Biochemist: Which surface does this nanobody cover on its target, the THUMP domain of a probable tRNA sulfurtransferase from Lactococcus lactis subsp. cremoris?

The target is: AEVSNRLTKVFGIQNFSPSIKVEKSMPIIKKEVVALFKEIYSEGQTFKIATRRADHNFELDSTELNIALGDVVFDNFSYAKVQMKKPDITLRVEIRQDATYLSFED

The starting nanobody is: EVKLVESGGGLVQPGGSLRLSCAASGFTIRMYTLGWYRQTPGKQRDLVADIDYNRDTNYGDSVKGRFTISRDNTKNTVYLQMNSLKPEDTAVYYCAAEPYDTPEIKYWGQGTQVTVSS

This is the structural model for those sequences.
């Protein structure tokens, strides 16, 4: 995570992150989403959450995940705004068989 | 159990006011667009007003300037303040919720009757 952030800052490239691997637990996913968002978010930026489930046995579907993670972002960044088309930040969440993978792009 | 429950409807004279409430249970409204629709017999449900997750609002042309939609995420409730009511506002009013990531209404309330008559 830190390596990808430093690469972005050095080259001025549109933000690109390799996936961050986290445990498949909603409390942990929420905590790590907040931590990642805290590192990348600047006031005035718009965002969306984009989730995908390769593990269809996970407790929440993609819409439920998008809603739950959107809620936790607003709980921690109360002035943030959602924008579904051309957001400043897309936070990607992929639930795979082995783990959850978080990444972002802007 | 997911529910949207409308209240505040009733009989009112022309020029009067009513305030409708729609309380959500079984889900939190923060990441939904909430809307009010109305229906008269033999017609489709028409959008009256909606308010999205960013609090941006839209109103039907016939109610602009008279109706105000608002939301209270901490009370999990959406409101419709209806002023300067006219007989043509008579209808069943429905609350609706659309997830922010899916352009399709997911939940409907059961409706509340508003009647504007002398």
């Amino acid at each position: 995570a830190e390596v990808s952030n430093r690469l972005t800052k050095v080259f001025g490239i549109q933000n690109f992150s390799p996936s961050i691997k986290v445990e498949k637990s909603m409390p942990i996913i929420k905590k790590e989403v907040v931590a990642l968002f805290k590192e990348i978010y600047s006031e005035g930026q718009t965002f969306k959450i984009a989730t995908r489930r390769a593990d269809h046995n996970f407790e929440l579907d993609s819409t439920e995940l998008n809603i739950a993670l959107g809620d936790v972002v607003f709980d921690n960044f109360s002035y943030a705004k959602v924008q579904m088309k051309k957001p400043d930040i897309t936070l990607r969440v992929e639930i795979r068989q082995d783990a959850t993978y978080l990444s972002f792009e802007d | 159990e997911v529910k949207l429950v409308e209240s505040g409807g009733g009989l009112v004279q022309p020029g009067g006011s009513l305030r409708l409430s729609c309380a959500a249970s079984g889900f939190t409204i923060r990441m939904y667009t909430l809307g009010w629709y109305r229906q008269t017999p033999g017609k489709q449900r028409d959008l009256v007003a909606d308010i999205d997750y960013n609090r941006d609002t839209n109103y039907g042309d016939s109610v602009k300037g008279r109706f105000t939609i608002s939301r209270d995420n901490t009370k999990n409730t959406v409101y419709l303040q209806m002023n300067s009511l006219k007989p043509e506002d008579t209808a069943v009013y429905y609350c609706a919720a659309e997830p922010y990531d899916t352009p399709e209404i997911k939940y409907w309330g059961q409706g509340t009757q508003v009647t504007v008559s002398s």

Structural biologist: It covers a helical face running from Thr63 to Asp75, plus loop residues Lys81, Val82 and Met84. Its CDR1 lies against the helix, CDR2 meets the loop, and CDR3 spans both. Numbering is sequential along each chain, without an antibody scheme. All structures and outcomes here are computed predictions, not experimental measurements.

Biochemist: What does the binder mutation P99L do in CDR3?

Structural biologist: Predicted binding is reduced. Pro99 rests against target Thr63, and with leucine the binder has no reliable placement. Proline's rigidity may help shape CDR3.

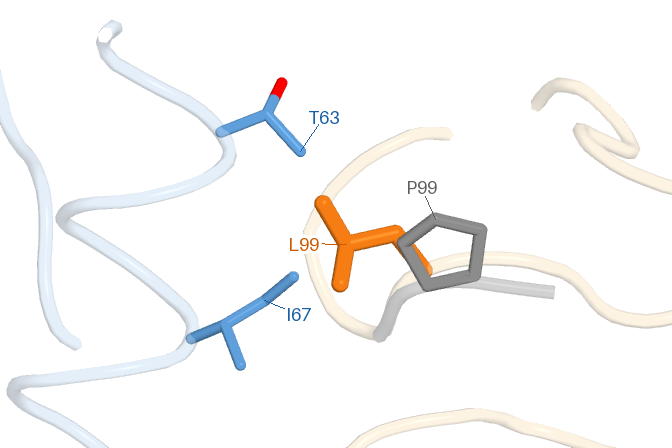
P99L near target Thr63 and Ile67, with the old side chain gray, the new one orange and target residues blue. In every panel, a dashed line is a polar contact in that particular model; the text goes by what most predictions agree on, which may be fewer bonds.

Biochemist: And N54D, in CDR2?

Structural biologist: It is predicted to weaken binding. Asn54 touches target Lys81 and hydrogen-bonds to the Val82 backbone. The new pose is uncertain, but aspartate lacks the amide's hydrogen-bond donor, which may matter more than attraction to the lysine.

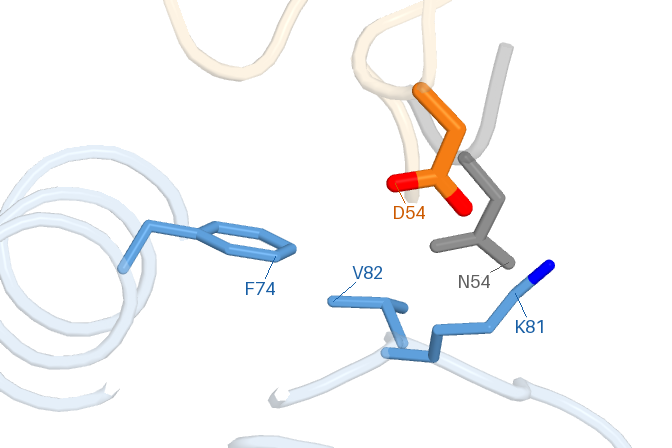
N54D beside target Phe74, Lys81 and Val82.

Biochemist: What about Y32R+Y100I?

Structural biologist: The pair is predicted to be deleterious. Both tyrosines contact target Ile67, and Tyr100 also reaches Asn66, Val82 and Met84. No dependable pose emerges without these rings, though either loss could be responsible.

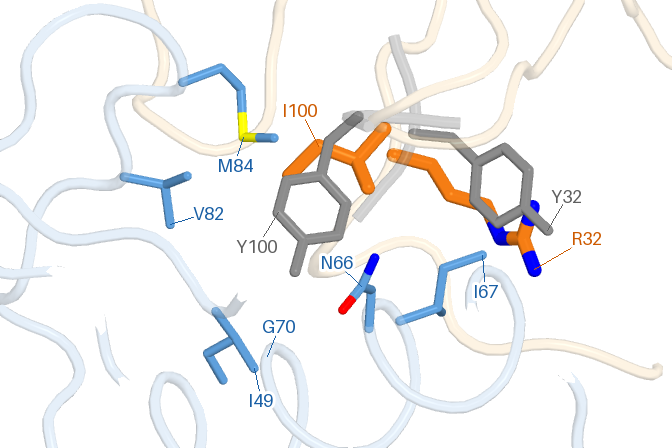
Y32R+Y100I with target residues including Asn66, Ile67, Val82 and Met84.

Biochemist: How does T28R+K106Q fare?

Structural biologist: Predicted binding is essentially unchanged, so the starting sequence remains the working design. In CDR1, Thr28 hydrogen-bonds to target Asp71, whereas arginine lies against Asp71 and forms a salt bridge with Asp75. Binder position 106 makes no lasting contact either way.

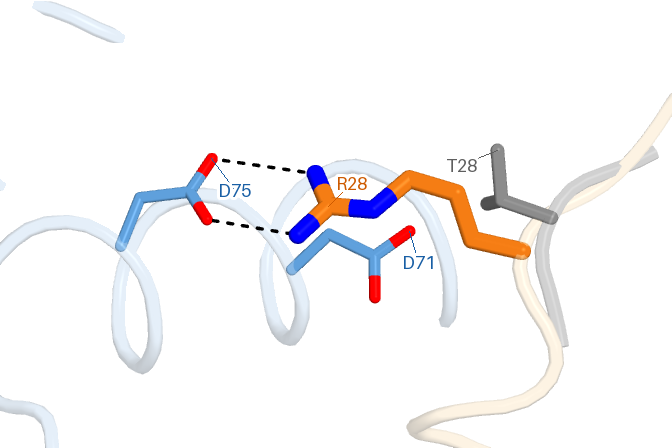
T28R beside target Asp71 and Asp75.

Biochemist: What happens with N54F+Y100R?

Structural biologist: That design is predicted to weaken binding. It removes Asn54's hydrogen bond to target Val82 and puts a charge where Tyr100 meets hydrophobic side chains. Either could explain why its placement becomes unreliable.

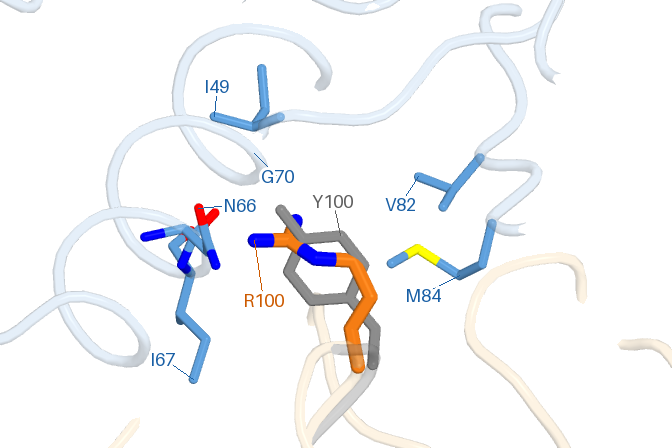
Y100R laid onto the earlier pose, near target Asn66, Ile67, Val82 and Met84.

Biochemist: And T28R alone?

Structural biologist: Predicted binding is improved, and this becomes the working design. Arginine again trades the hydrogen bond to target Asp71 for packing and a salt bridge to Asp75, plausibly suiting this acidic patch. Meanwhile, binder Tyr100 loses its hydrogen bond to the Asn66 backbone, and Asp101 its contact with Thr63. K106Q apparently offsets the gain in the paired design, for reasons the contacts don't reveal.

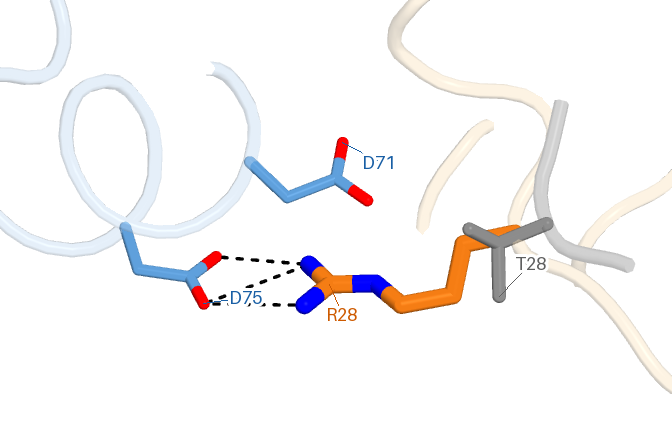
T28R with target Asp71 and Asp75.

Biochemist: From there, what does D101Y do?

Structural biologist: It is predicted to be very harmful. Asp101 in CDR3 touches and hydrogen-bonds to target Asn66. Tyrosine leaves the pose unresolved, perhaps because its bulky ring cannot reproduce that close polar contact.

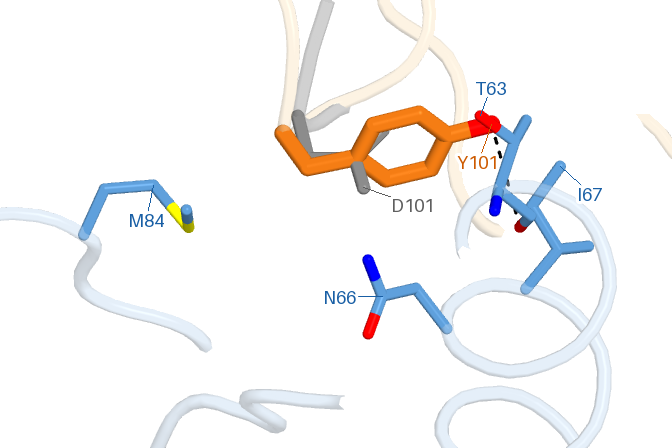
D101Y among target Thr63, Asn66, Ile67 and Met84.

Biochemist: How about R28F+P99I?

Structural biologist: Predicted binding is sharply reduced, with no trustworthy pose. Phenylalanine cannot form the salt bridge to target Asp75, and isoleucine replaces the proline against Thr63. Their effects can't be separated here.

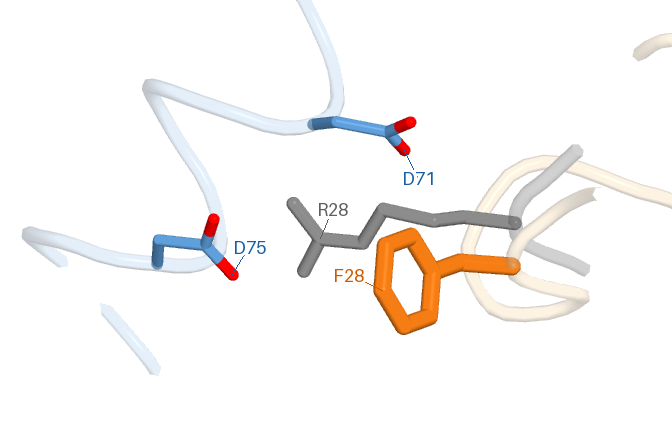
R28F beside target Asp71 and Asp75.

Biochemist: What of I105P, further along CDR3?

Structural biologist: It is predicted to be neutral and isn't kept. Neither residue steadily touches the target. Binder Asp101 gains packing and a hydrogen bond with target Thr63, without evident benefit.

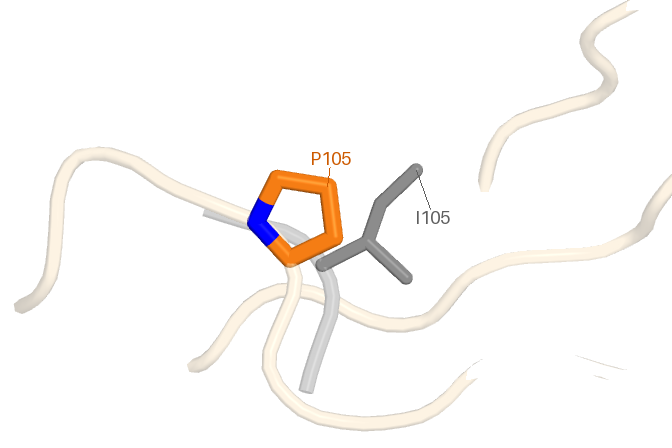
I105P, with no target residue close enough to draw.

Biochemist: And R28K?

Structural biologist: Lysine is predicted to weaken binding. It keeps the charge, yet the binder's placement becomes doubtful. Arginine's longer reach and broad guanidinium group may be what lets it lie on target Asp71 while pairing with Asp75.

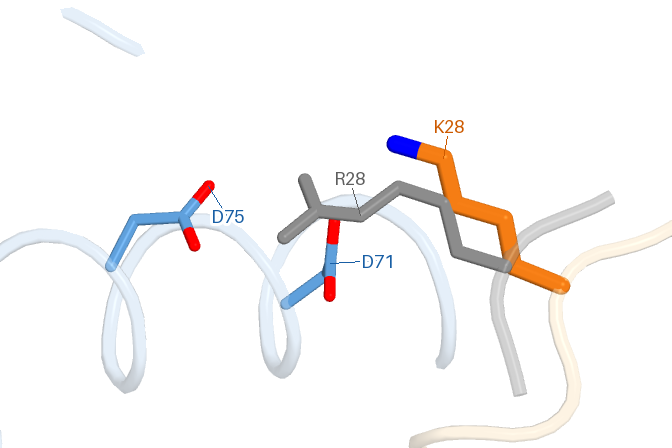
R28K beside target Asp71 and Asp75.

Biochemist: What does Y100N do?

Structural biologist: It is predicted to be strongly deleterious. Tyr100 bridges target Asn66 and Ile67 on the helix and Val82 and Met84 on the loop. Asparagine gives no convincing pose and is probably too small to span them.

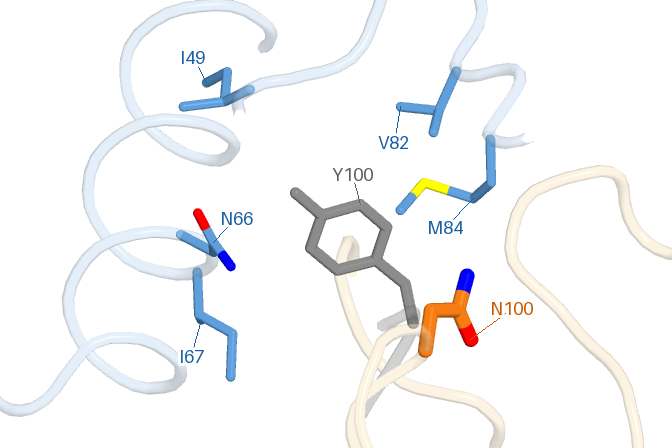
Y100N among target Ile49, Asn66, Ile67, Val82 and Met84.

Biochemist: And Y100L?

Structural biologist: Predicted binding is again greatly reduced, and the pose uncertain. Hydrophobicity alone seems insufficient between target Ile67, Val82 and Met84, suggesting a need for tyrosine's flat ring, its hydroxyl, or both.

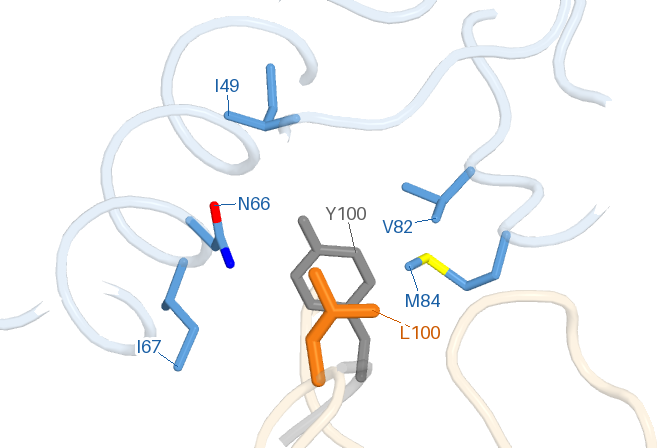
Y100L among target Ile49, Asn66, Ile67, Val82 and Met84.

Biochemist: How does Y32M+D101Q compare with the working design?

Structural biologist: It is predicted to weaken binding severely. The ring against target Ile67 and the aspartate bonded to Asn66 both give way to flexible side chains. The new contacts can't be established, and neither mutation can be singled out.

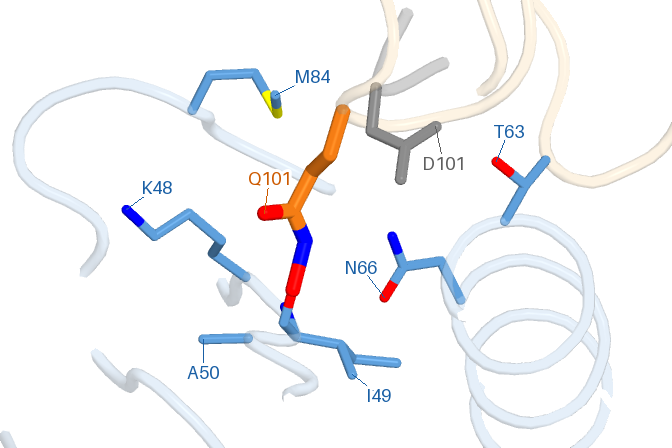
D101Q with target residues including Thr63, Asn66 and Met84.

Biochemist: What about R28Y+K106H?

Structural biologist: Together they are predicted to be harmful, leaving no settled pose. Tyrosine gives up the salt bridge to target Asp75, while Lys106 only grazes target Glu64. Losing the bridge is a plausible cause, though histidine may contribute.

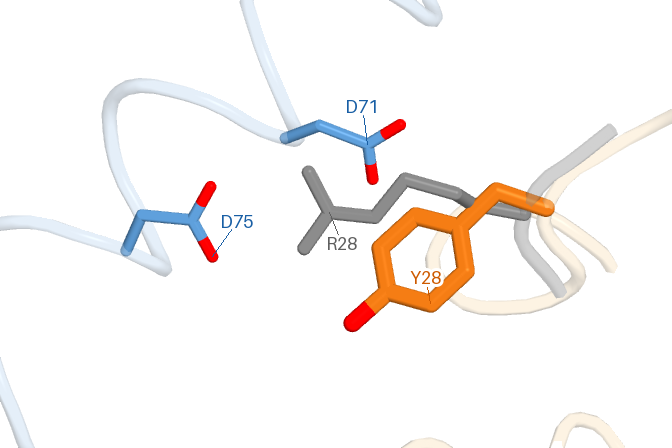
R28Y beside target Asp71 and Asp75.

Biochemist: And R55G+N58K, in CDR2?

Structural biologist: The pair is predicted to be beneficial, and both join the working design. Neither position holds a target contact before or after, so the contacts don't explain the gain or show which mutation matters.

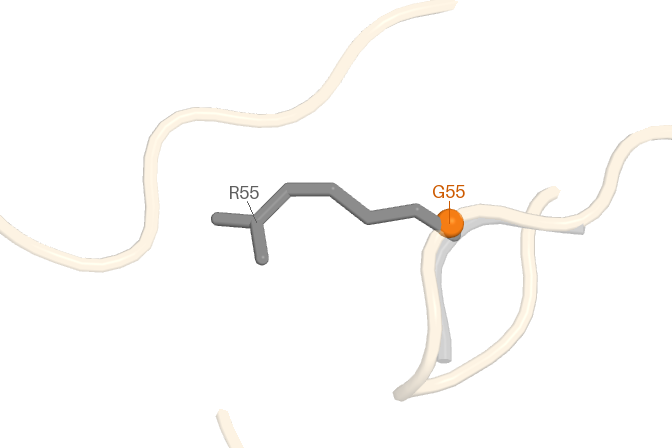
R55G, with the old binder laid onto the new pose and no target residue close enough to draw.

Biochemist: What happens with Y32W?

Structural biologist: It is predicted to be harmless but no help, so tyrosine stays. Tryptophan leans on target Ile67 as tyrosine does, suggesting either ring can serve. Binder Met31 loses a contact with target Val82.

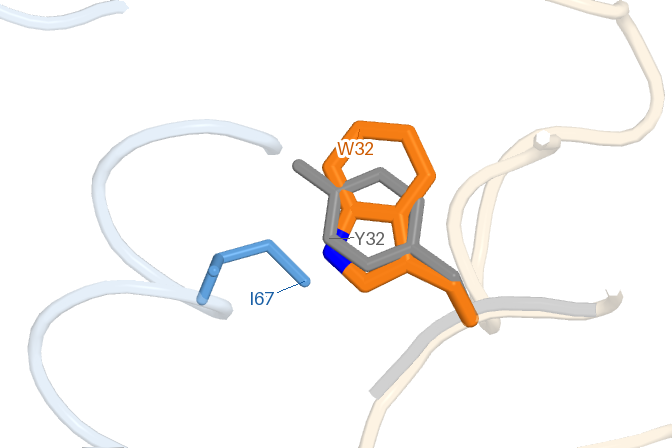
Y32W beside target Ile67.

Biochemist: And Y53I?

Structural biologist: Predicted binding is greatly improved, and Ile53 enters the working design. Both side chains touch target Val82, but compact, branched isoleucine may fit it better. The contacts hardly explain so large a gain: binder Met31 loses its contact with Val82, and Tyr100 a hydrogen bond to the target's Ile49 backbone.

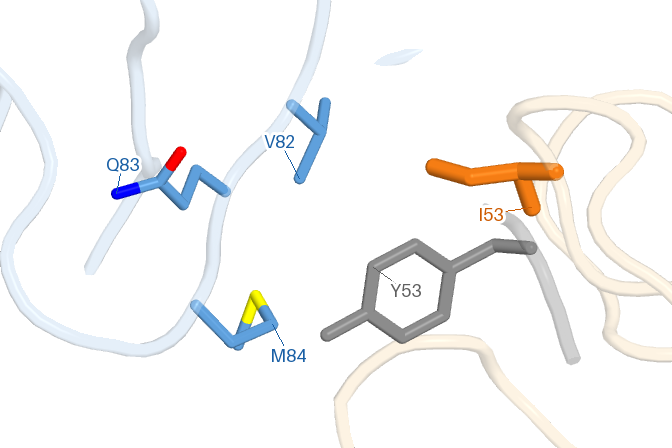
Y53I beside target Val82, Gln83 and Met84.

Biochemist: What does M31Y do in CDR1?

Structural biologist: It is predicted to be highly deleterious. Met31 nestles among target Ile67, Gly70, Asp71 and Phe74. Flexible methionine probably fits the hollow over the glycine better than rigid tyrosine, which yields no credible pose.

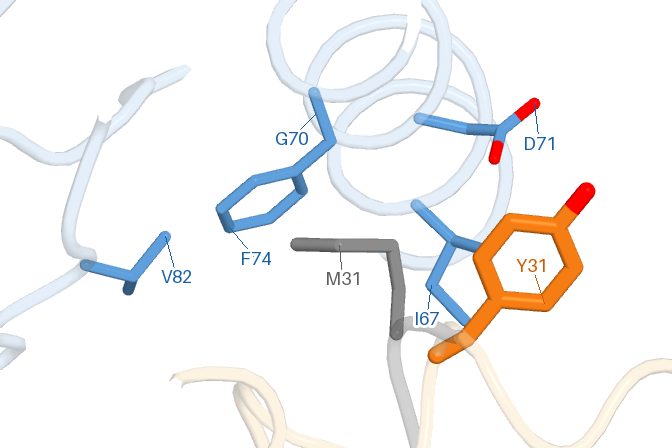
M31Y among target Ile67, Gly70, Asp71, Phe74 and Val82.

Biochemist: How about I53F+T102S?

Structural biologist: Predicted binding is reduced. Phe53 keeps the contact with target Val82 and adds Met84, but Ser102 lacks Thr102's hydrogen bond to Thr63. Binder Tyr100 regains its bond to the Ile49 backbone while leaving Ile67. Either mutation could be responsible.

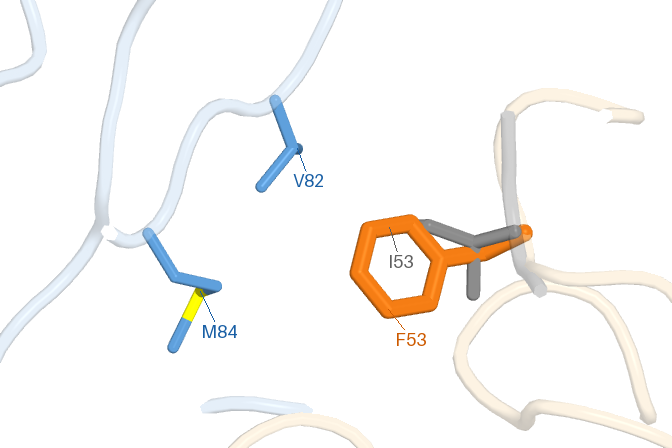
I53F beside target Val82 and Met84.

Biochemist: Which design comes out best overall?

Structural biologist: The one carrying T28R+Y53I+R55G+N58K, with a confidently modelled interface and predicted binding greatly improved over the start.

Its sequence is: EVKLVESGGGLVQPGGSLRLSCAASGFRIRMYTLGWYRQTPGKQRDLVADIDINGDTKYGDSVKGRFTISRDNTKNTVYLQMNSLKPEDTAVYYCAAEPYDTPEIKYWGQGTQVTVSS

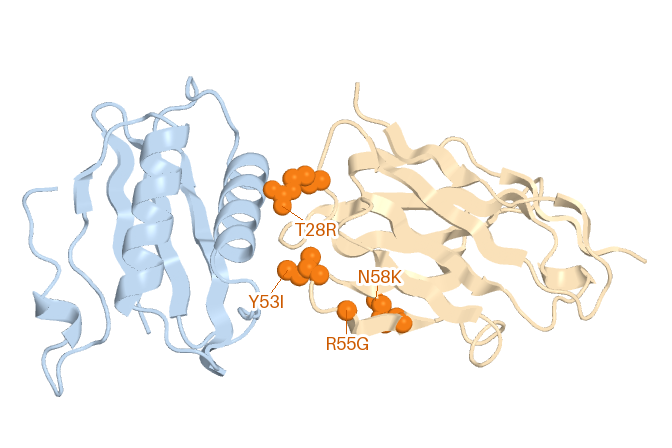
The final complex, with the target pale blue, the binder pale orange and side chains that differ from the start as orange spheres.

Biochemist: So what does this target want from a binder?

Structural biologist: The predictions favor a closely fitted hydrophobic center with polar contacts around it. Centrally, binder Met31 covers the helix around Gly70, an aromatic residue at 32 meets Ile67, Pro99 sits against Thr63 and Ile67, and Tyr100 spans helix and loop. At 53, against target Val82, isoleucine is preferred to tyrosine.

Around the edge, they favor binder Arg28 for the acidic Asp71 and Asp75, Asn54 for the Val82 backbone, Asp101 for Asn66, and possibly Thr102 for Thr63. Gly55 and Lys58 are favored as a pair, without steady target contact.

They argue against tyrosine at 31 or 101, smaller nonaromatic residues at 100, and replacing Pro99. Even conservative mutations such as R28K and N54D are predicted to weaken binding, so matching charge or size alone appears insufficient on this surface.